Recognition of a DUF5615 domain-containing protein by a nanobody

The target was a DUF5615 domain-containing protein from the Bacteroidota/Chlorobiota group.

Target sequence: MKIVADESVDYEIVTSLRKNDYIVLAIDELMKSADDERVLNFALQENSMLITEDKDFGELVYRLKKAHLGIVLIRLSGLDSKSKSEIVIKSFKENFEIMKNSFSVISPNLTRIKK

Starting nanobody, numbered sequentially rather than by an antibody scheme: QVQLVESGGGPVEAGGSLRLSCAASGRTESIITYAWFRQAPGKEREFLSVLIVPLGKISIADSVKGRFTMSRDPAKITVYLQMNGLKPEDTAVYYCAAGSGGIRSEVGKLEAYGDWGQGTQVTVSS

Predicted structure:
Amino acid sequence: MKIVADESVDYEIVTSLRKNDYIVLAIDELMKSADDERVLNFALQENSMLITEDKDFGELVYRLKKAHLGIVLIRLSGLDSKSKSEIVIKSFKENFEIMKNSFSVISPNLTRIKK
Amino acid sequence: QVQLVESGGGPVEAGGSLRLSCAASGRTESIITYAWFRQAPGKEREFLSVLIVPLGKISIADSVKGRFTMSRDPAKITVYLQMNGLKPEDTAVYYCAAGSGGIRSEVGKLEAYGDWGQGTQVTVSS
């Protein structure tokens, strides 16, 4: 399964995931200024889970029960890019399989996963 | 890891055509971009074309636009460079390249590509 990162995701997270053998499709590289619906549909098309740092996007997908293959909301504001990347990589190594088809929130001290 | 193998090079008369192939193997699901480059003797590698796989988007360098086209066969995991109207100045080693990382770097730069084929020689006689 691939990962789609929307424009809100710190690029250091994208590069760190790639260094850890995850396949990341970054919207910042592929389709500038894409709206949320286009990003979500692209993730479905590419058989990918979606990662975002945009709380409003992540919660809207969850609340409206939109189709997805997994949503990961990254809530690490206030941390530097290196710290964010380390936390995301650790969470992905521990939880990748259960994050599929789930709504997940990565916080500094835990990852919450809702099926 | 990705392996790339070019083929289809060789001698051709000016005004002729060749079709180059690049067969990809290994971790091919990681490939975001395919590109063609060439290197004439004593010159730097020159960008020719790129395919952005998830978008199906192809861009061709202005220097060869109208003569060269790029295509892909996803069933065979192969990309092609069709070269028409060949000139002696097209004589070069032609390289296939693949990128699995970001394309925030300019796609015409060598740094955008982590995997390269061995190259195939194209020689255009007058």
């Amino acid at each position: 399964m691939k990962i789609v990162a929307d424009e809100s995701v710190d690029y250091e997270i994208v590069t760190s995931l790639r260094k850890n053998d995850y396949i990341v499709l970054a919207i910042d590289e592929l389709m500038k200024s894409a709206d949320d619906e286009r990003v979500l549909n692209f993730a479905l098309q590419e058989n990918s889970m979606l990662i975002t740092e945009d709380k409003d996007f992540g919660e809207l997908v969850y609340r409206l029960k939109k189709a997805h293959l997994g949503i990961v909301l990254i809530r690490l504001s206030g941390l530097d890019s290196k710290s964010k990347s380390e936390i995301v990589i650790k969470s992905f190594k521990e939880n990748f399989e259960i994050m599929k088809n789930s709504f997940s929130v990565i916080s500094p001290n835990l990852t919450r996963i809702k099926k | 890891q990705v392996q790339l193998v070019e083929s289809g090079g060789g001698p051709v008369e000016a005004g002729g055509s060749l079709r180059l192939s690049c067969a990809a193997s290994g971790r091919t699901e990681s490939i975001i971009t395919y590109a063609w480059f060439r290197q004439a003797p004593g010159k730097e590698r020159e960008f020719l074309s790129v395919l952005i796989v998830p978008l199906g988007k192809i861009s061709i360098a202005d220097s060869v636009k109208g003569r060269f086209t790029m295509s892909r066969d996803p069933a065979k995991i192969t990309v092609y460079l069709q070269m028409n109207g060949l000139k002696p100045e097209d004589t070069a080693v032609y390289y296939c390249a693949a990128g699995s990382g970001g394309i925030r770097s300019e796609v015409g730069k060598l740094e955008a590509y982590g995997d390269w084929g061995q190259g195939t020689q194209v020689t255009v006689s007058s």

Every structure and binding outcome described here was a computed prediction, with no laboratory measurement behind it.

In the first round, Gly101 to Thr in the binder's CDR3 made predicted affinity fall sharply. The glycine had only grazed target Arg18 and Glu29, and the threonine variant could not be placed reliably on the target. With so little contact to lose, the likelier cause was that a β-branched side chain crowded the site or restricted the loop's backbone. The starting design remained the reference, the best design so far and the basis for the next round.

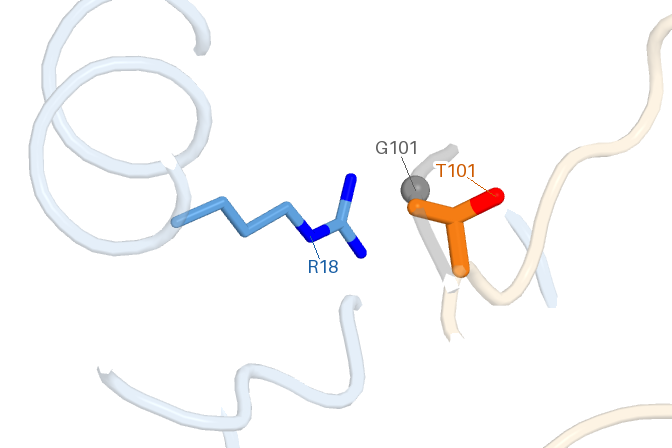
Gly101 to Thr is shown near target Arg18, with the old residue in gray, the new side chain in orange and the target in blue. Only one of the repeated predictions is pictured each time, with dashes for its possible hydrogen bonds; the discussion ignores those that don't recur across predictions.

Round two changed Leu55 to Tyr in CDR2 and scored far below the reference. The leucine had rested against target Leu30 in a simple hydrophobic pairing, whereas the variant had no dependable binding geometry. A longer, rigid ring ending in a hydroxyl may have been a poor match for that aliphatic surface. Leu55 stayed.

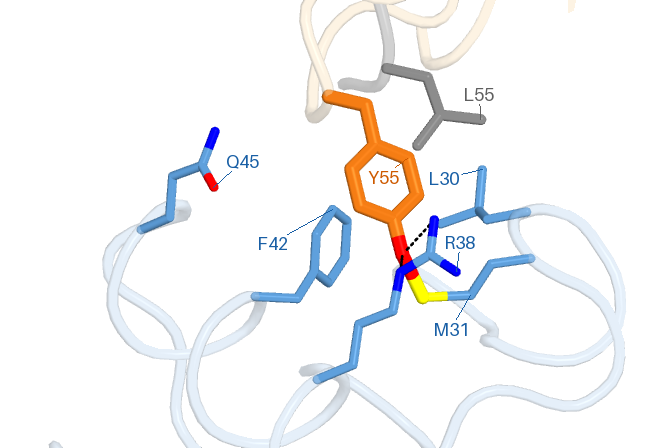
Leu55 to Tyr is shown among target Leu30, Met31, Arg38, Phe42 and Gln45.

Arg27 to Lys in CDR1, tried in round three, was predicted to weaken binding. The arginine had donated a hydrogen bond to the backbone of target Asp21 and lain against Asp21 and Ile23. With lysine, the modelled complex became uncertain. Since both residues carry a positive charge, the result suggested that the reach and flat, hydrogen-bonding guanidinium group of arginine mattered. The mutation was dropped.

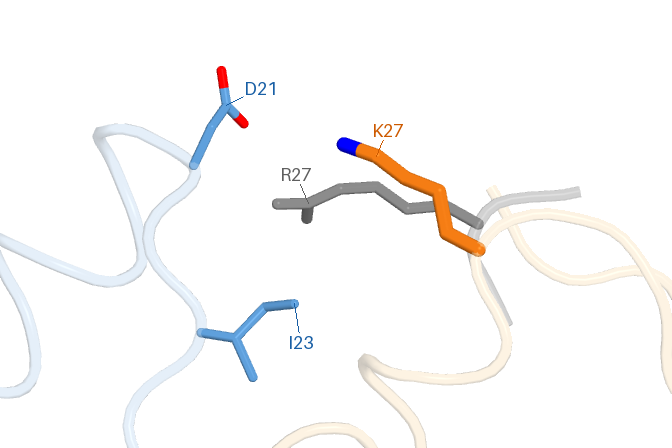
Arg27 to Lys is shown beside target Asp21 and Ile23.

Round four combined Glu29 to Ser in the binder's CDR1 with Pro54 to Val in CDR2, and predicted affinity fell steeply. Binder Glu29 had leaned on target Ile23, and Pro54 on target Phe42, but no trustworthy arrangement emerged for the variant. Serine offers less surface than glutamate, and valine lacks the ring with which proline constrains a loop. Either could have been responsible, and neither was kept.

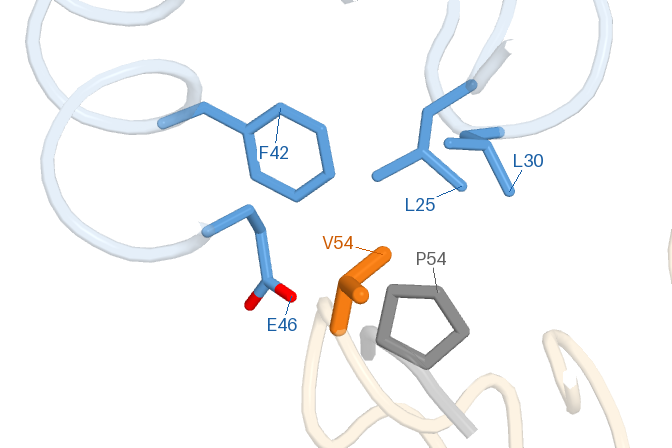
Pro54 to Val is shown with target Leu25, Leu30, Phe42 and Glu46.

In round five, Ser30 to Ala in CDR1 scored above the reference. Both side chains sat against target Ile23, so the partner was unchanged. A serine hydroxyl gains no hydrogen bond from an isoleucine side chain, and removing it plausibly made this nonpolar contact less costly to bury. The Ala30 design became the reference.

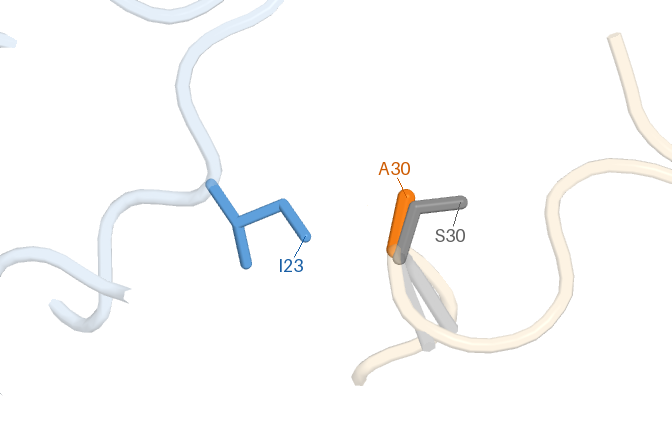
Ser30 to Ala is shown next to target Ile23.

Round six tested Pro54 to Arg alone, which was predicted to weaken binding greatly. In the reference, the proline nestled against target Leu30 and Phe42; the arginine variant found no well-defined position. A long, charged side chain was probably ill suited to this hydrophobic patch, and the loop may also have depended on proline's rigidity. Pro54 was retained.

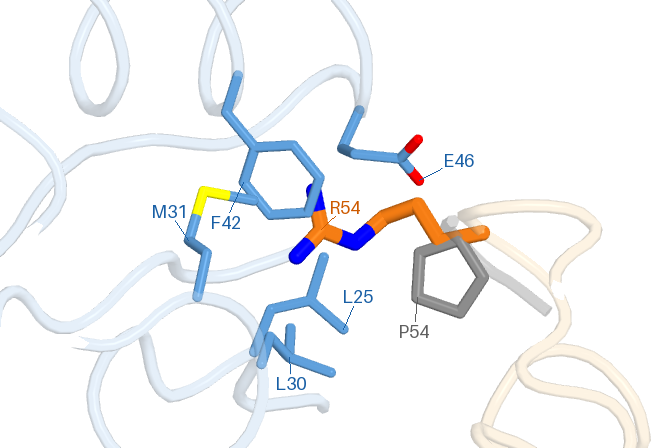
Pro54 to Arg is laid onto the earlier design's pose, with target Leu25, Leu30, Met31, Phe42 and Glu46.

With Gly101 to Ser and Gly102 to Ala together in round seven, predicted affinity rose. Ser101 only brushed target Arg18 and Glu29, as glycine had. The backbone of Gly102 had formed hydrogen bonds with target Tyr11 and Glu29, and Ala102 kept only the link to Glu29. Elsewhere, binder Arg104 lost its packing against target Tyr11 and its salt bridge with target Asp28, while binder Arg27 recovered the contact with target Ile23 seen in the starting design.

These contacts did not readily explain the gain. Replacing adjacent glycines may have stiffened CDR3 and lowered the cost of ordering it, although this round could not divide the credit. Position 101 evidently could accept a small unbranched side chain, at least beside Ala102. Both mutations were carried forward.

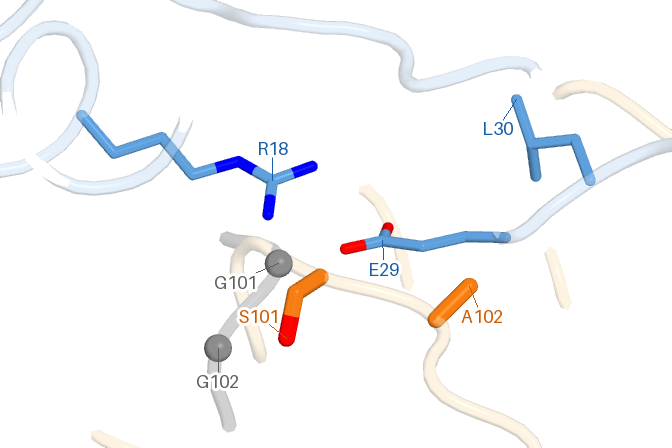
Gly101 to Ser and Gly102 to Ala are shown with target Arg18, Glu29 and Leu30, the old binder laid onto the new pose.

Round eight paired Pro54 to Leu with Ser100 to Tyr in CDR3, and the variant scored far below the reference. Pro54 had been in contact with target Phe42, and the backbone of Ser100 had hydrogen-bonded to target Arg18. The new complex was too uncertain for its contacts to be read. Leucine preserved hydrophobicity, so the loss of proline's shape, the bulk of tyrosine or both may have been at fault. The pair was discarded.

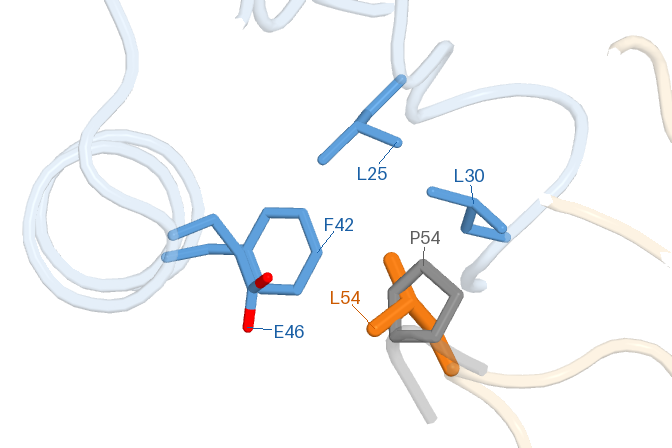
Pro54 to Leu is shown among target Leu25, Leu30, Phe42 and Glu46.

The binder mutations of round nine, Glu29 to Leu and Pro54 to Asn, were predicted to weaken binding severely. The original residues had lain against target Ile23 and Phe42 respectively, and the variant had no reliable placement. Leucine might be expected to suit an isoleucine neighbor, which cast more suspicion on a polar amide facing phenylalanine, but the effects were not separated. The reference stood.

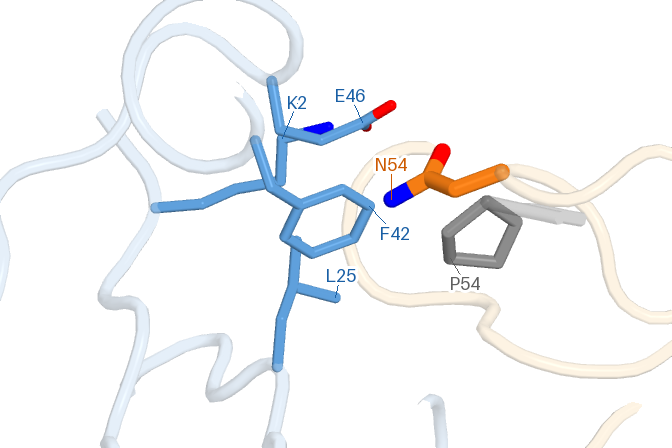
Pro54 to Asn is laid onto the earlier design's pose, near target Lys2, Leu25, Phe42 and Glu46.

In round ten, Ser100 to Arg came with Ala102 to Gly, and predicted affinity fell. Arg100 preserved the backbone hydrogen bond to target Arg18 and added a salt bridge with target Asp21. Gly102 still bonded through its backbone to target Glu29. Nothing in those contacts accounted for the decline, though the restored glycine may have loosened the loop. This combination was set aside.

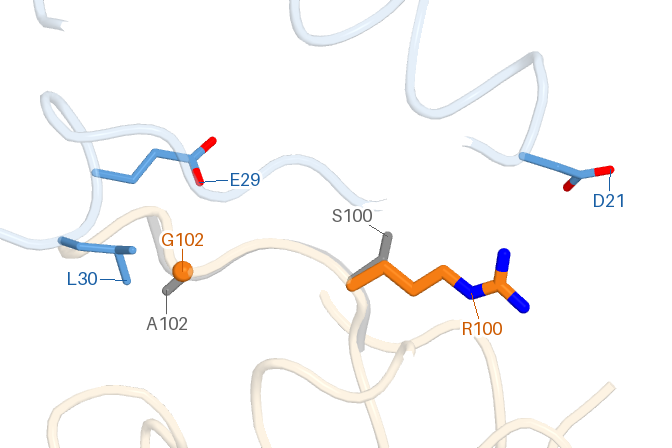
Ser100 to Arg and Ala102 to Gly are shown with target Asp21, Glu29 and Leu30.

Round eleven made Ser100 to Arg by itself, and it was predicted to strengthen binding. The backbone again held target Arg18, and the positive side chain reached the carboxylate of target Asp21, a likely source of the gain. This variant differed from the preceding one only at position 102, so with Arg100 present, losing the alanine cost more than the arginine contributed. Because both alanine and glycine bonded to target Glu29, the methyl group probably acted through loop conformation. Arg100 joined the reference.

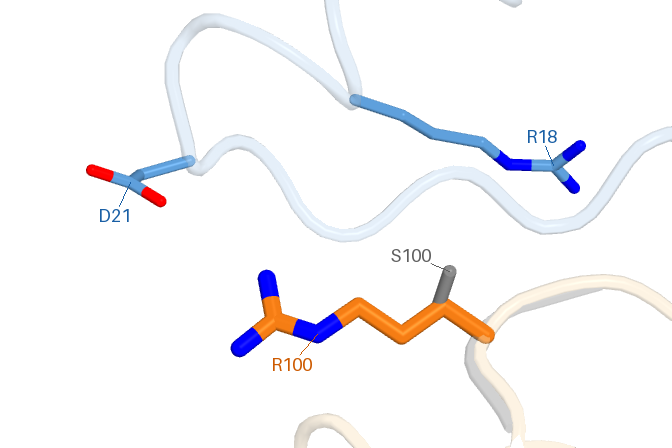
Ser100 to Arg is shown beside target Arg18 and Asp21.

Round twelve introduced Ile103 to Val and Val107 to Leu, both in CDR3, and scored above the reference. Valine at 103 lay against target Glu29 just as isoleucine had, and neither residue at 107 made a lasting contact with the target. The contacts therefore left the improvement unexplained. A closer fit at 103 or better packing within the nanobody was possible, but neither mutation could be credited alone. Both were adopted.

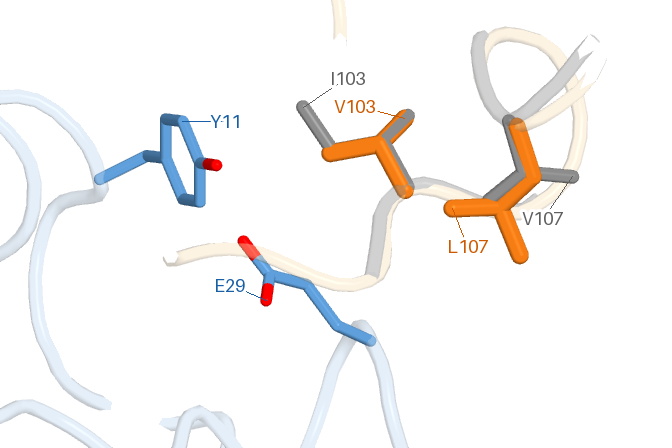
Ile103 to Val and Val107 to Leu are shown with target Tyr11 and Glu29.

When round thirteen combined Pro54 to Met with Ala102 to Arg, predicted affinity fell a long way. The reference had proline against target Phe42 and the alanine backbone bonded to target Glu29, while the variant gave no convincing complex. Flexible methionine may have been a poor substitute for the proline ring, or arginine may have lacked room where the backbone approached the target so closely. Neither was carried forward.

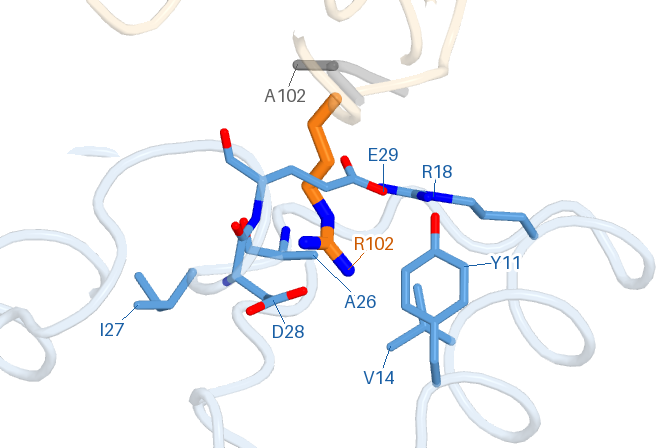
Ala102 to Arg is laid onto the earlier design's pose, among target residues including Tyr11, Arg18, Asp28 and Glu29.

Ile32 to Trp in CDR1 and Pro54 to Arg, made together in round fourteen, scored far below the reference. Ile32 had made a hydrophobic contact with target Leu25, and Pro54 with target Phe42; how the variant would sit remained unresolved. Arginine at 54 had already caused a large predicted loss on its own, so the result revealed little about tryptophan at 32. The reference was unchanged.

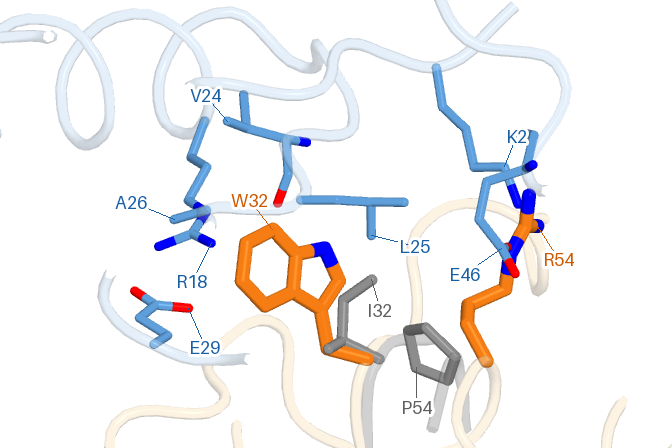
Ile32 to Trp and Pro54 to Arg are laid onto the earlier design's pose, with target residues including Lys2, Arg18, Leu25 and Glu46.

In round fifteen, Leu55 to His was predicted to weaken binding. Histidine still rested against target Leu30, so the contact survived with a more polar, flatter partner. Taken with the tyrosine result, this suggested that the site preferred an aliphatic side chain to a ring bearing polar atoms. Leucine was kept.

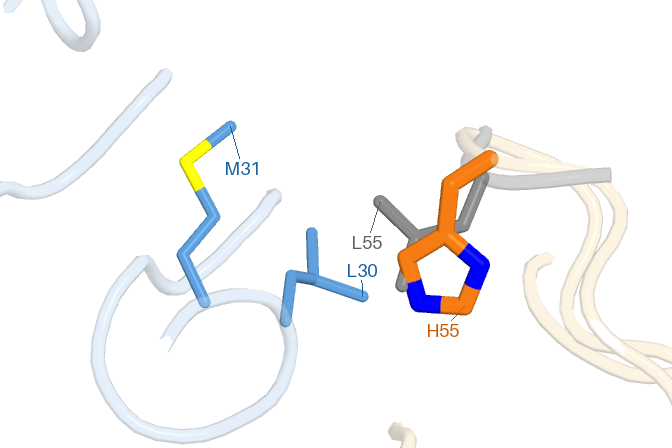
Leu55 to His is shown next to target Leu30 and Met31.

The best design overall was the one from round twelve, which scored far above the starting nanobody and had a confidently predicted interface. It carried Ser30 to Ala, Ser100 to Arg, Gly101 to Ser, Gly102 to Ala, Ile103 to Val and Val107 to Leu.

Final nanobody sequence: QVQLVESGGGPVEAGGSLRLSCAASGRTEAIITYAWFRQAPGKEREFLSVLIVPLGKISIADSVKGRFTMSRDPAKITVYLQMNGLKPEDTAVYYCAAGRSAVRSELGKLEAYGDWGQGTQVTVSS

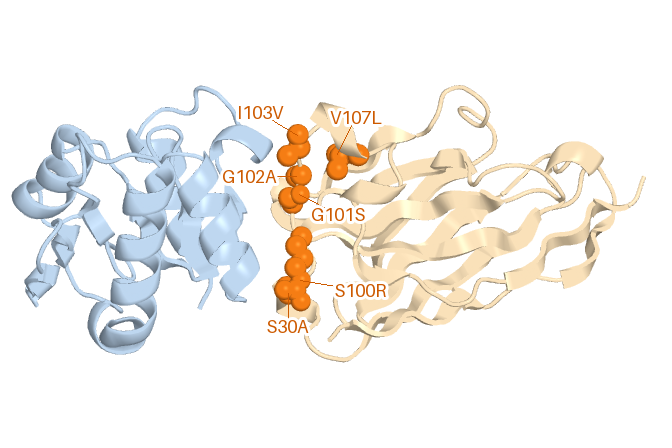
The whole final complex is shown with the target in pale blue, the binder in pale orange and the side chains that differ from the start as orange spheres.

The predictions favored a binder that met the target's hydrophobic residues with modestly sized nonpolar side chains: Ala30 on target Ile23, Ile32 on Leu25, Pro54 on Phe42 and Leu55 on Leu30. Binder Glu29 also covered target Ile23, though neither it nor Ile32 was varied alone. Arginine was preferred at both 27 and 100, where it engaged the backbone and the carboxylate of target Asp21 respectively. CDR3 did best with its backbone bonded to target Arg18 and Glu29, alanine rather than glycine at 102, and valine at 103 against target Glu29, the last tested only alongside Leu107.

The predictions disfavored threonine at 101, lysine at 27, and tyrosine or histidine at 55. Every variant lacking Pro54 scored far below its reference, so keeping that proline was the safest course, although only its replacement by arginine was tested in isolation.